The target was immunity protein 63 of a polymorphic toxin system from Actinoplanes.

Target sequence: MAIDYRLTIGGATLIDDVAARAFPEPAERPAGTASLASADLSERYGFAVSLYTDRNGYLEAEADDGMWEWEPAEFVSMMFRVEKTVAGNRAVIPMLIAVRRLLDSGPEDVALDLNGSWLLLTRIAGTLTRYKQAAWWARYPSADRIIHAG

Starting sequence of the 91-residue minibinder: NDEEKKQDQEELYVLSVEYQRAMRNAKRAKNRIIKFLKEVATGEAAKKGFSTEEENKEKLEKLIEKYIERKEEVKEYEEKLIEFIKKIAAK

Predicted starting complex, target first:
Amino acid sequence: MAIDYRLTIGGATLIDDVAARAFPEPAERPAGTASLASADLSERYGFAVSLYTDRNGYLEAEADDGMWEWEPAEFVSMMFRVEKTVAGNRAVIPMLIAVRRLLDSGPEDVALDLNGSWLLLTRIAGTLTRYKQAAWWARYPSADRIIHAG
Amino acid sequence: NDEEKKQDQEELYVLSVEYQRAMRNAKRAKNRIIKFLKEVATGEAAKKGFSTEEENKEKLEKLIEKYIERKEEVKEYEEKLIEFIKKIAAK
Repeated sequence: MAIDYRLTIGGATLIDDVAARAFPEPAERPAGTASLASADLSERYGFAVSLYTDRNGYLEAEADDGMWEWEPAEFVSMMFRVEKTVAGNRAVIPMLIAVRRLLDSGPEDVALDLNGSWLLLTRIAGTLTRYKQAAWWARYPSADRIIHAG
Repeated sequence: NDEEKKQDQEELYVLSVEYQRAMRNAKRAKNRIIKFLKEVATGEAAKKGFSTEEENKEKLEKLIEKYIERKEEVKEYEEKLIEFIKKIAAK
């Protein structure tokens, strides 16, 4: 059983560029094909990560005030797979560091969801918004130092 | 080889997750249609300001169109998943 966090990155950015931005250390960097790259970082960070690219994207997830929808014409999906036996802090913090690297190194719109159900974070047209503050973010106090609420 | 098997397993997992997500989105779109039909049948739609027969028809048509779009997405990921399974089975 696994918990899936998915970062959807809008736009035509290549998988290799996303991988290098999120994991600048080559030994950790997801590798594969132009359409799918992966790395098993379970021992180091508690997650496996896969990048997938496609066109005609559709995302639907629960925000704080209802369902949120997004239809990026092109996208890269970065999925962090966390085994349920892994302590939450172990995987979540390195995941958020990788997300911050992406946010800091390019202008793309993004959305982060939990299991395709809860919307946790978006950046749309440069505006960063966090969702599920009490239900999710409050469980990880260290996360505020990585990705601020405002 | 072991590295190729791990990569195939990861791609299978990713496609499976995307298929399941498309299925969930289609189910939600269908449930919105069902909820709206119940609201019309019980008079709740009129209480919410969707009172005319023409307004109800327009909303229903929009909900059905969204459901059809979500079903097409399900077909797309199902085909990707099946084609990938055939690809790895041929190895």

All structures and binding outcomes described here were computational predictions, and none was measured.

The first design, Q7L+V14L, had weaker predicted binding than its parent, the starting sequence. Binder Q7 had hydrogen-bonded to target S38 and the L36 backbone, whereas leucine only rested against L36. At binder position 14, also in helix 1, leucine kept valine's contacts with target Y52 and M79 and reached S50. Lost hydrogen bonds or crowding by the larger residue could have been responsible.

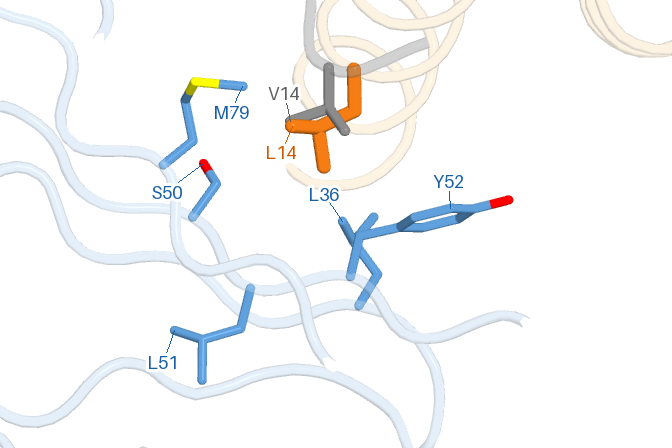
V14L beside target S50, Y52 and M79, with the old side chain in gray, the new one in orange and target residues in blue. The close-ups each come from a single predicted structure, whose polar contacts are dashed; the discussion ignores those that don't recur across predictions.

L15V+R70Y was predicted to destabilize the complex greatly. In the parent, L15 grazed target Y52, and R70, in helix 3, lay against target Y58. The mutant could not be placed reliably on the target, so its contacts offered no explanation.

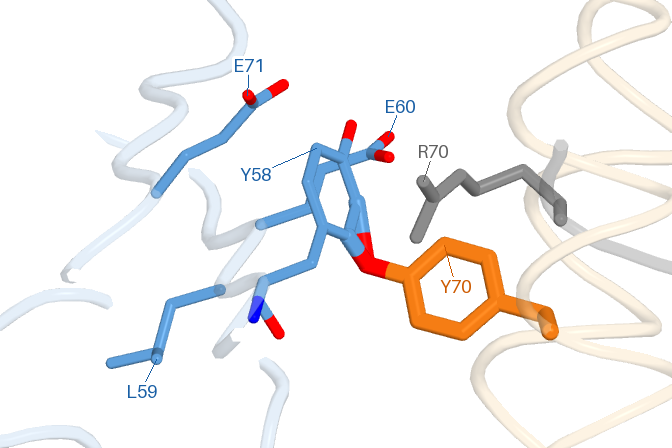
R70Y with target Y58, E60 and E71.

Q7L+Q20I strengthened predicted binding and became the parent. Leucine again replaced the hydrogen bonds of binder Q7 with nonpolar contact, this time against target G32 as well as L36. Binder position 20 had no persistent partner before or after. Neither mutation was tested alone, but the contrast with Q7L+V14L suggested that V14L had been a liability, that Q20I helped indirectly, or both.

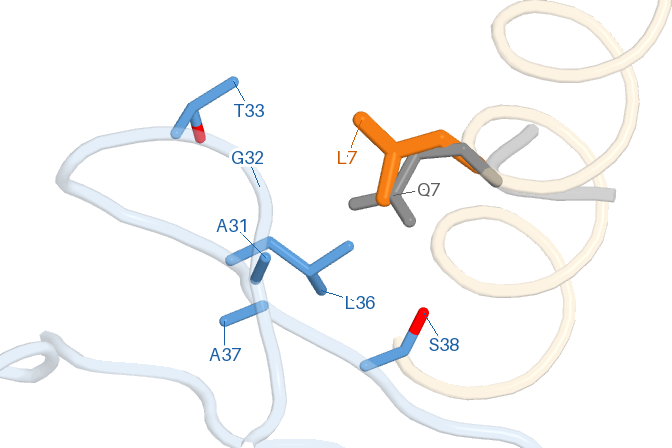
Q7L with target G32, L36 and S38.

With K66Y+Y77L, predicted binding was much weaker. These helix 3 mutations removed the lysine that formed a salt bridge with target E69 and a tyrosine that brushed target Y52, D54 and F75. Losing the charge pair may have mattered, but no dependable binding mode emerged to support that reading.

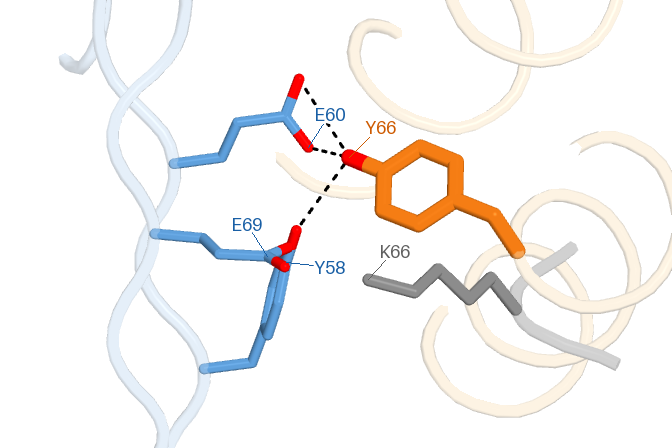
K66Y near target Y58, E60 and E69.

R21Y+E69K was predicted to stabilize the complex, and both mutations were carried forward. Binder R21 had paired with target D113, but at the price of lying near the positively charged target R6. Tyrosine packed against R6, N115 and G116 of the target and hydrogen-bonded to the backbone of the latter two, both loop residues. E69K removed a negative charge near target E71 without forming a steady contact in this model, and binder E73 gained contact with target Y58. Relief of repulsion at either site plausibly contributed.

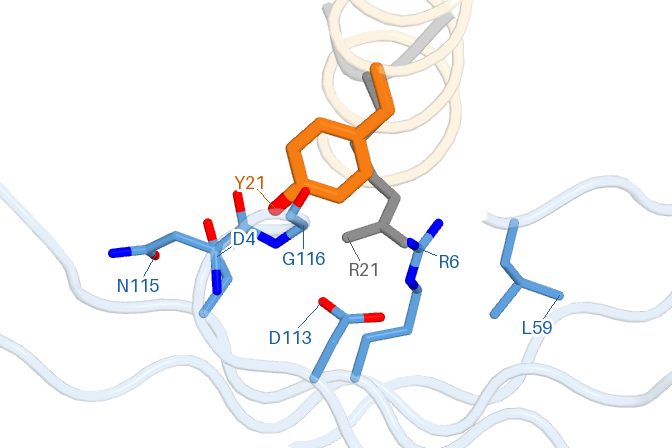
R21Y among target R6, D113, N115 and G116.

L7F+Y21E sharply weakened predicted binding, leaving no credible bound arrangement. The parent's L7 had fitted against target G32 and L36, and its Y21 against target R6, N115 and G116. Although glutamate might have paired with R6, it lacked the ring that covered this patch, and phenylalanine may have been too bulky at position 7.

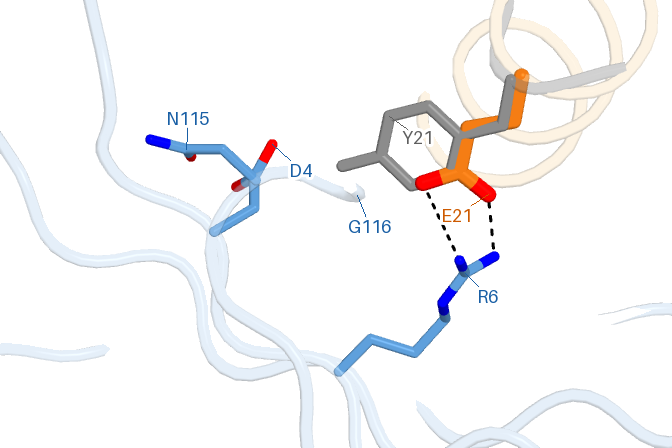
Y21E with target R6, N115 and G116.

L7R+E18N left predicted binding essentially unchanged, and the parent was retained. Arginine only skimmed target G32 and S38, while asparagine gave up the salt bridge from binder E18 to target R6 for a marginal contact with target Y52. The contacts did not explain why these losses cost so little.

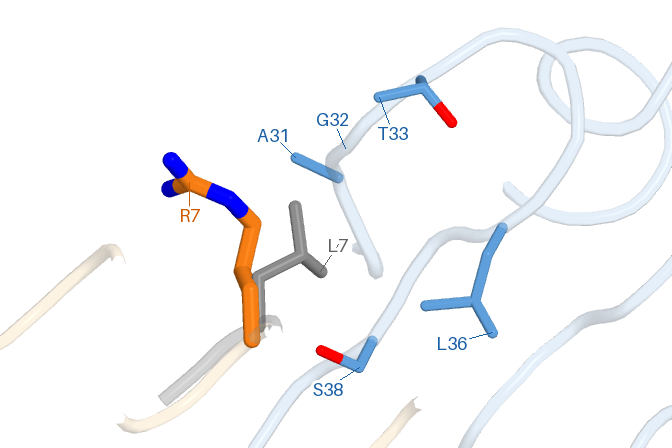
L7R near target G32, L36 and S38.

For Y13K+R70K, the prediction was a far less stable complex. Binder Y13 had hydrogen-bonded to target D4 and packed against D4, M79 and R81. Lysine lost these interactions and put a positive charge near R81, whose salt bridge with binder E10 also disappeared. Binder K70 stayed on target Y58, added a hydrogen bond to it, and paired with target E60 in place of E71. The disruption around position 13 therefore seemed the likelier cause.

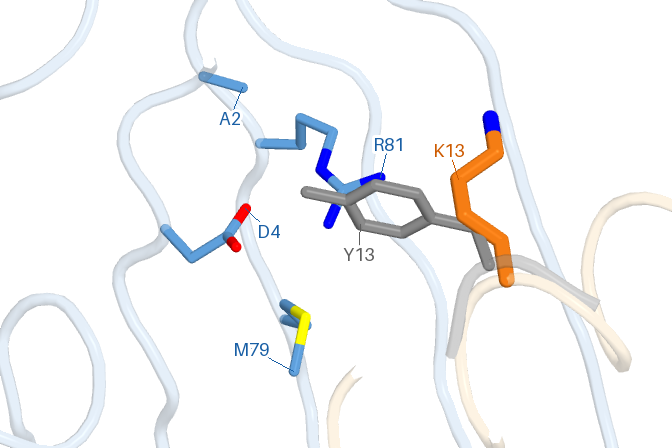
Y13K with target D4, M79 and R81.

R32N+Y77V made no appreciable difference to predicted binding and was not kept. The binder lost the salt bridge from R32 to target E60, along with the faint contacts of Y77 with target Y52, D54 and F75. Neither binder side chain appeared essential in this parent.

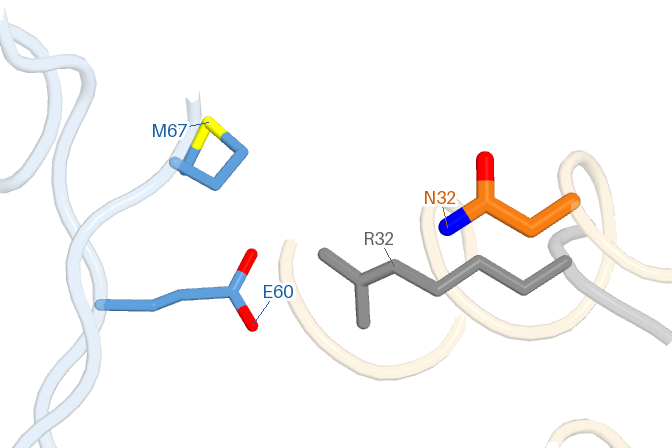
R32N near target E60 and M67.

Predicted binding was stronger with E18M+F84L, which became the new parent. At binder position 18, the salt bridge to target R6 gave way to methionine packing against target F75, while position 84 had no lasting target contact as either residue. A flexible, nonpolar side chain plausibly suited the aromatic surface of F75, although an indirect contribution from F84L could not be excluded.

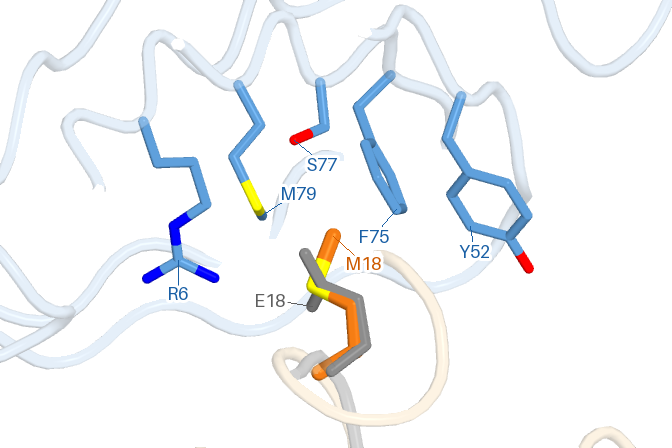
E18M with target R6, Y52 and F75.

Y21R+R32P was predicted to destabilize the complex. Arginine preserved the packing at binder position 21 and regained target D113, but restored the like-charge encounter with target R6 and lost the hydrogen bond to the G116 backbone. Proline removed a salt bridge to target E60 and may have distorted helix 1. Binder R24 also lost its hydrogen bond to target N115, and binder R28 its contact with target M67, so the disturbance extended beyond the mutated sites.

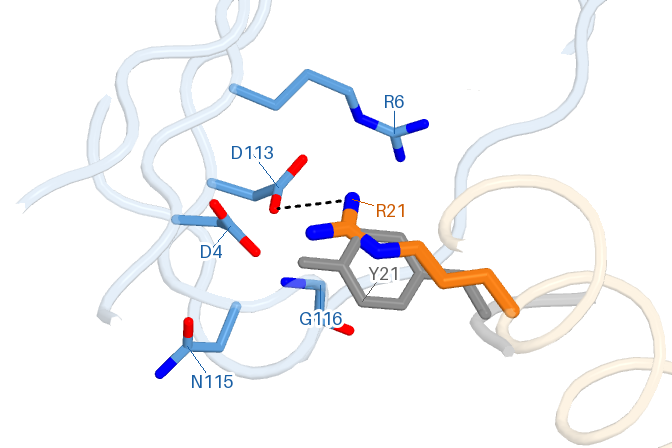
Y21R among target R6, D113, N115 and G116.

R24K+N25Q was predicted to bind about as well as the parent, which stayed in place. Lysine lost the hydrogen bonds from binder R24 to the target backbone at N115 and G116. Glutamine remained against target Y58 and E60 and added a hydrogen bond to the E60 backbone. The loss and the gain may have offset each other.

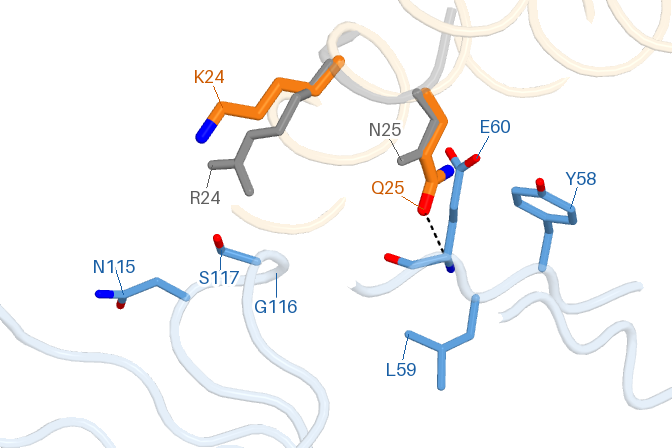
R24K+N25Q with target Y58, E60, N115 and G116.

L7A+V14I gave weaker predicted binding. Alanine scarcely reached target L36, where leucine had covered both G32 and L36. Isoleucine kept binder position 14 on target Y52 and added M79. Reduced packing at position 7 was a reasonable explanation, although both designs that enlarged V14 had fared worse, hinting at limited room there.

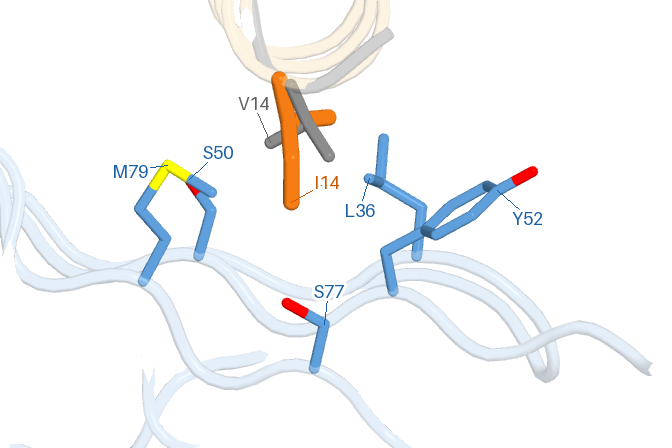
V14I beside target Y52 and M79.

Y13G+R70T also lowered the predicted stability of the complex. Glycine abolished the contacts of binder Y13 with target D4 and R81, and threonine stayed on target Y58 but lost the salt bridge to E71. Binder E10 again parted from target R81, and binder Y21 lost its hydrogen bond to target G116. The missing ring, glycine's poor helix propensity and the lost charge could each have contributed.

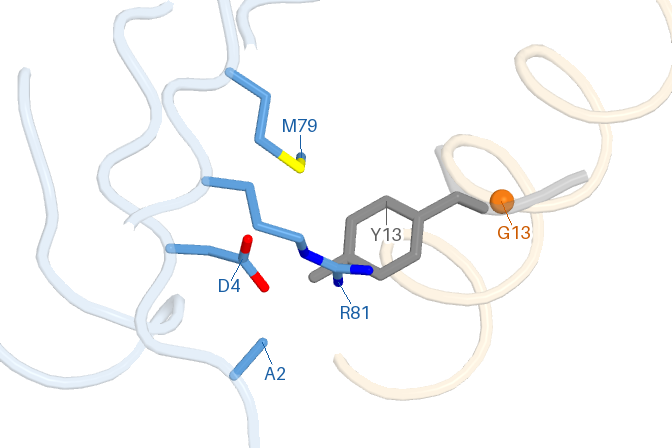
Y13G with target D4, M79 and R81.

E11D+L15F was predicted to bind more weakly than the parent. Both binder positions kept their target partners, L36 for position 11 and Y52 for position 15. Binder V14 and Y77 gained contacts with target M79 and Y52, respectively, while binder L7 left target G32. These mixed shifts did not clearly account for the outcome.

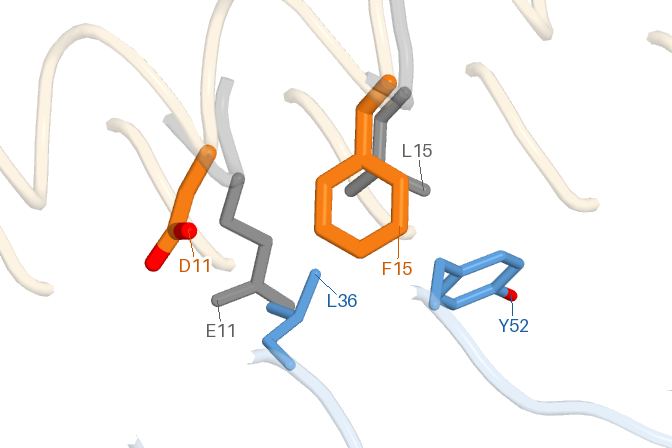
E11D+L15F beside target L36 and Y52.

Y13R+Y21F had a neutral effect on predicted binding and was not adopted. Binder R13 formed a salt bridge with target D4 and lay against target R81 despite their like charges, while binder E10 gained packing on target S50. Phenylalanine retained tyrosine's contacts with target R6, N115 and G116 without the hydrogen bond. This suggested that the ring mattered more than the hydroxyl at position 21, and that position 13 tolerated a positive charge if D4 remained engaged.

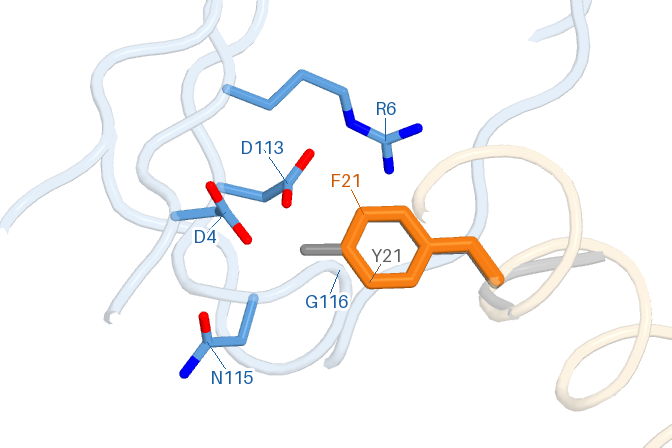
Y21F with target R6, N115 and G116.

With E10D+R28K, predicted binding stayed about level, and the parent was kept. The shorter aspartate packed against and hydrogen-bonded to target S38 but no longer reached S50 or R81. Lysine made only glancing contact with target E60, whereas binder R28 had paired with it and rested on target M67. The lost interactions were apparently dispensable, for reasons the contacts did not reveal.

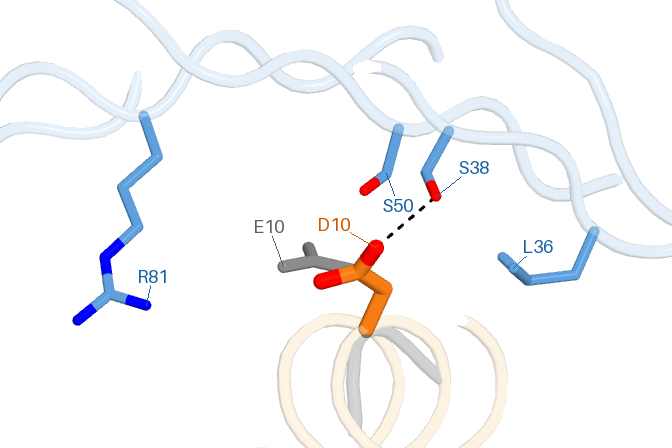
E10D near target S38, S50 and R81.

The best design overall carried Q7L+E18M+Q20I+R21Y+E69K+F84L. Its predicted binding was much stronger than that of the starting sequence, and its interface was modelled with confidence.

Final sequence: NDEEKKLDQEELYVLSVMYIYAMRNAKRAKNRIIKFLKEVATGEAAKKGFSTEEENKEKLEKLIEKYIKRKEEVKEYEEKLIELIKKIAAK

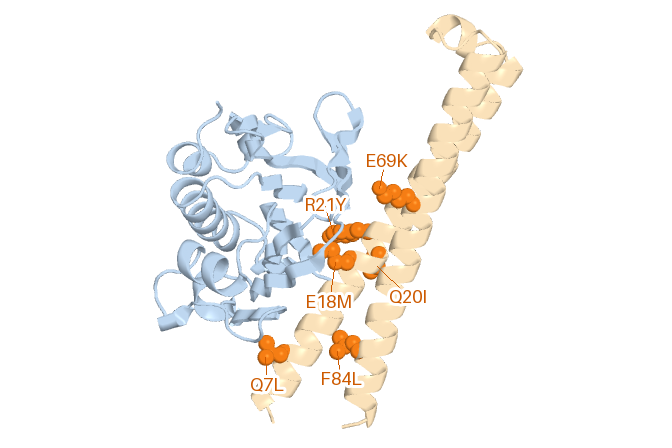
The final complex, with the target in pale blue, the binder in pale orange and the side chains that differ from the start as orange spheres.

Taken together, the predictions favored an interface carried mainly by binder helix 1, although paired mutations left individual contributions uncertain. They favored leucine at position 7 against target G32 and L36, methionine at 18 against target F75, and an aromatic ring at 21 against target R6, N115 and G116. Position 13 appeared to need a side chain engaging both target D4 and R81, as tyrosine and arginine did, and valine remained the preferred residue at 14 beside target Y52. In helix 3, the preferred design presented K69 and R70 to the acidic target E71, with R70 also on target Y58. The salt bridges from binder positions 10, 28 and 32 seemed more negotiable. The predictions disfavored designs with a charged residue at 21, lysine or glycine at 13, larger residues at 14, proline at 32, or replacements for L15 or R70, as well as the K66Y+Y77L pair.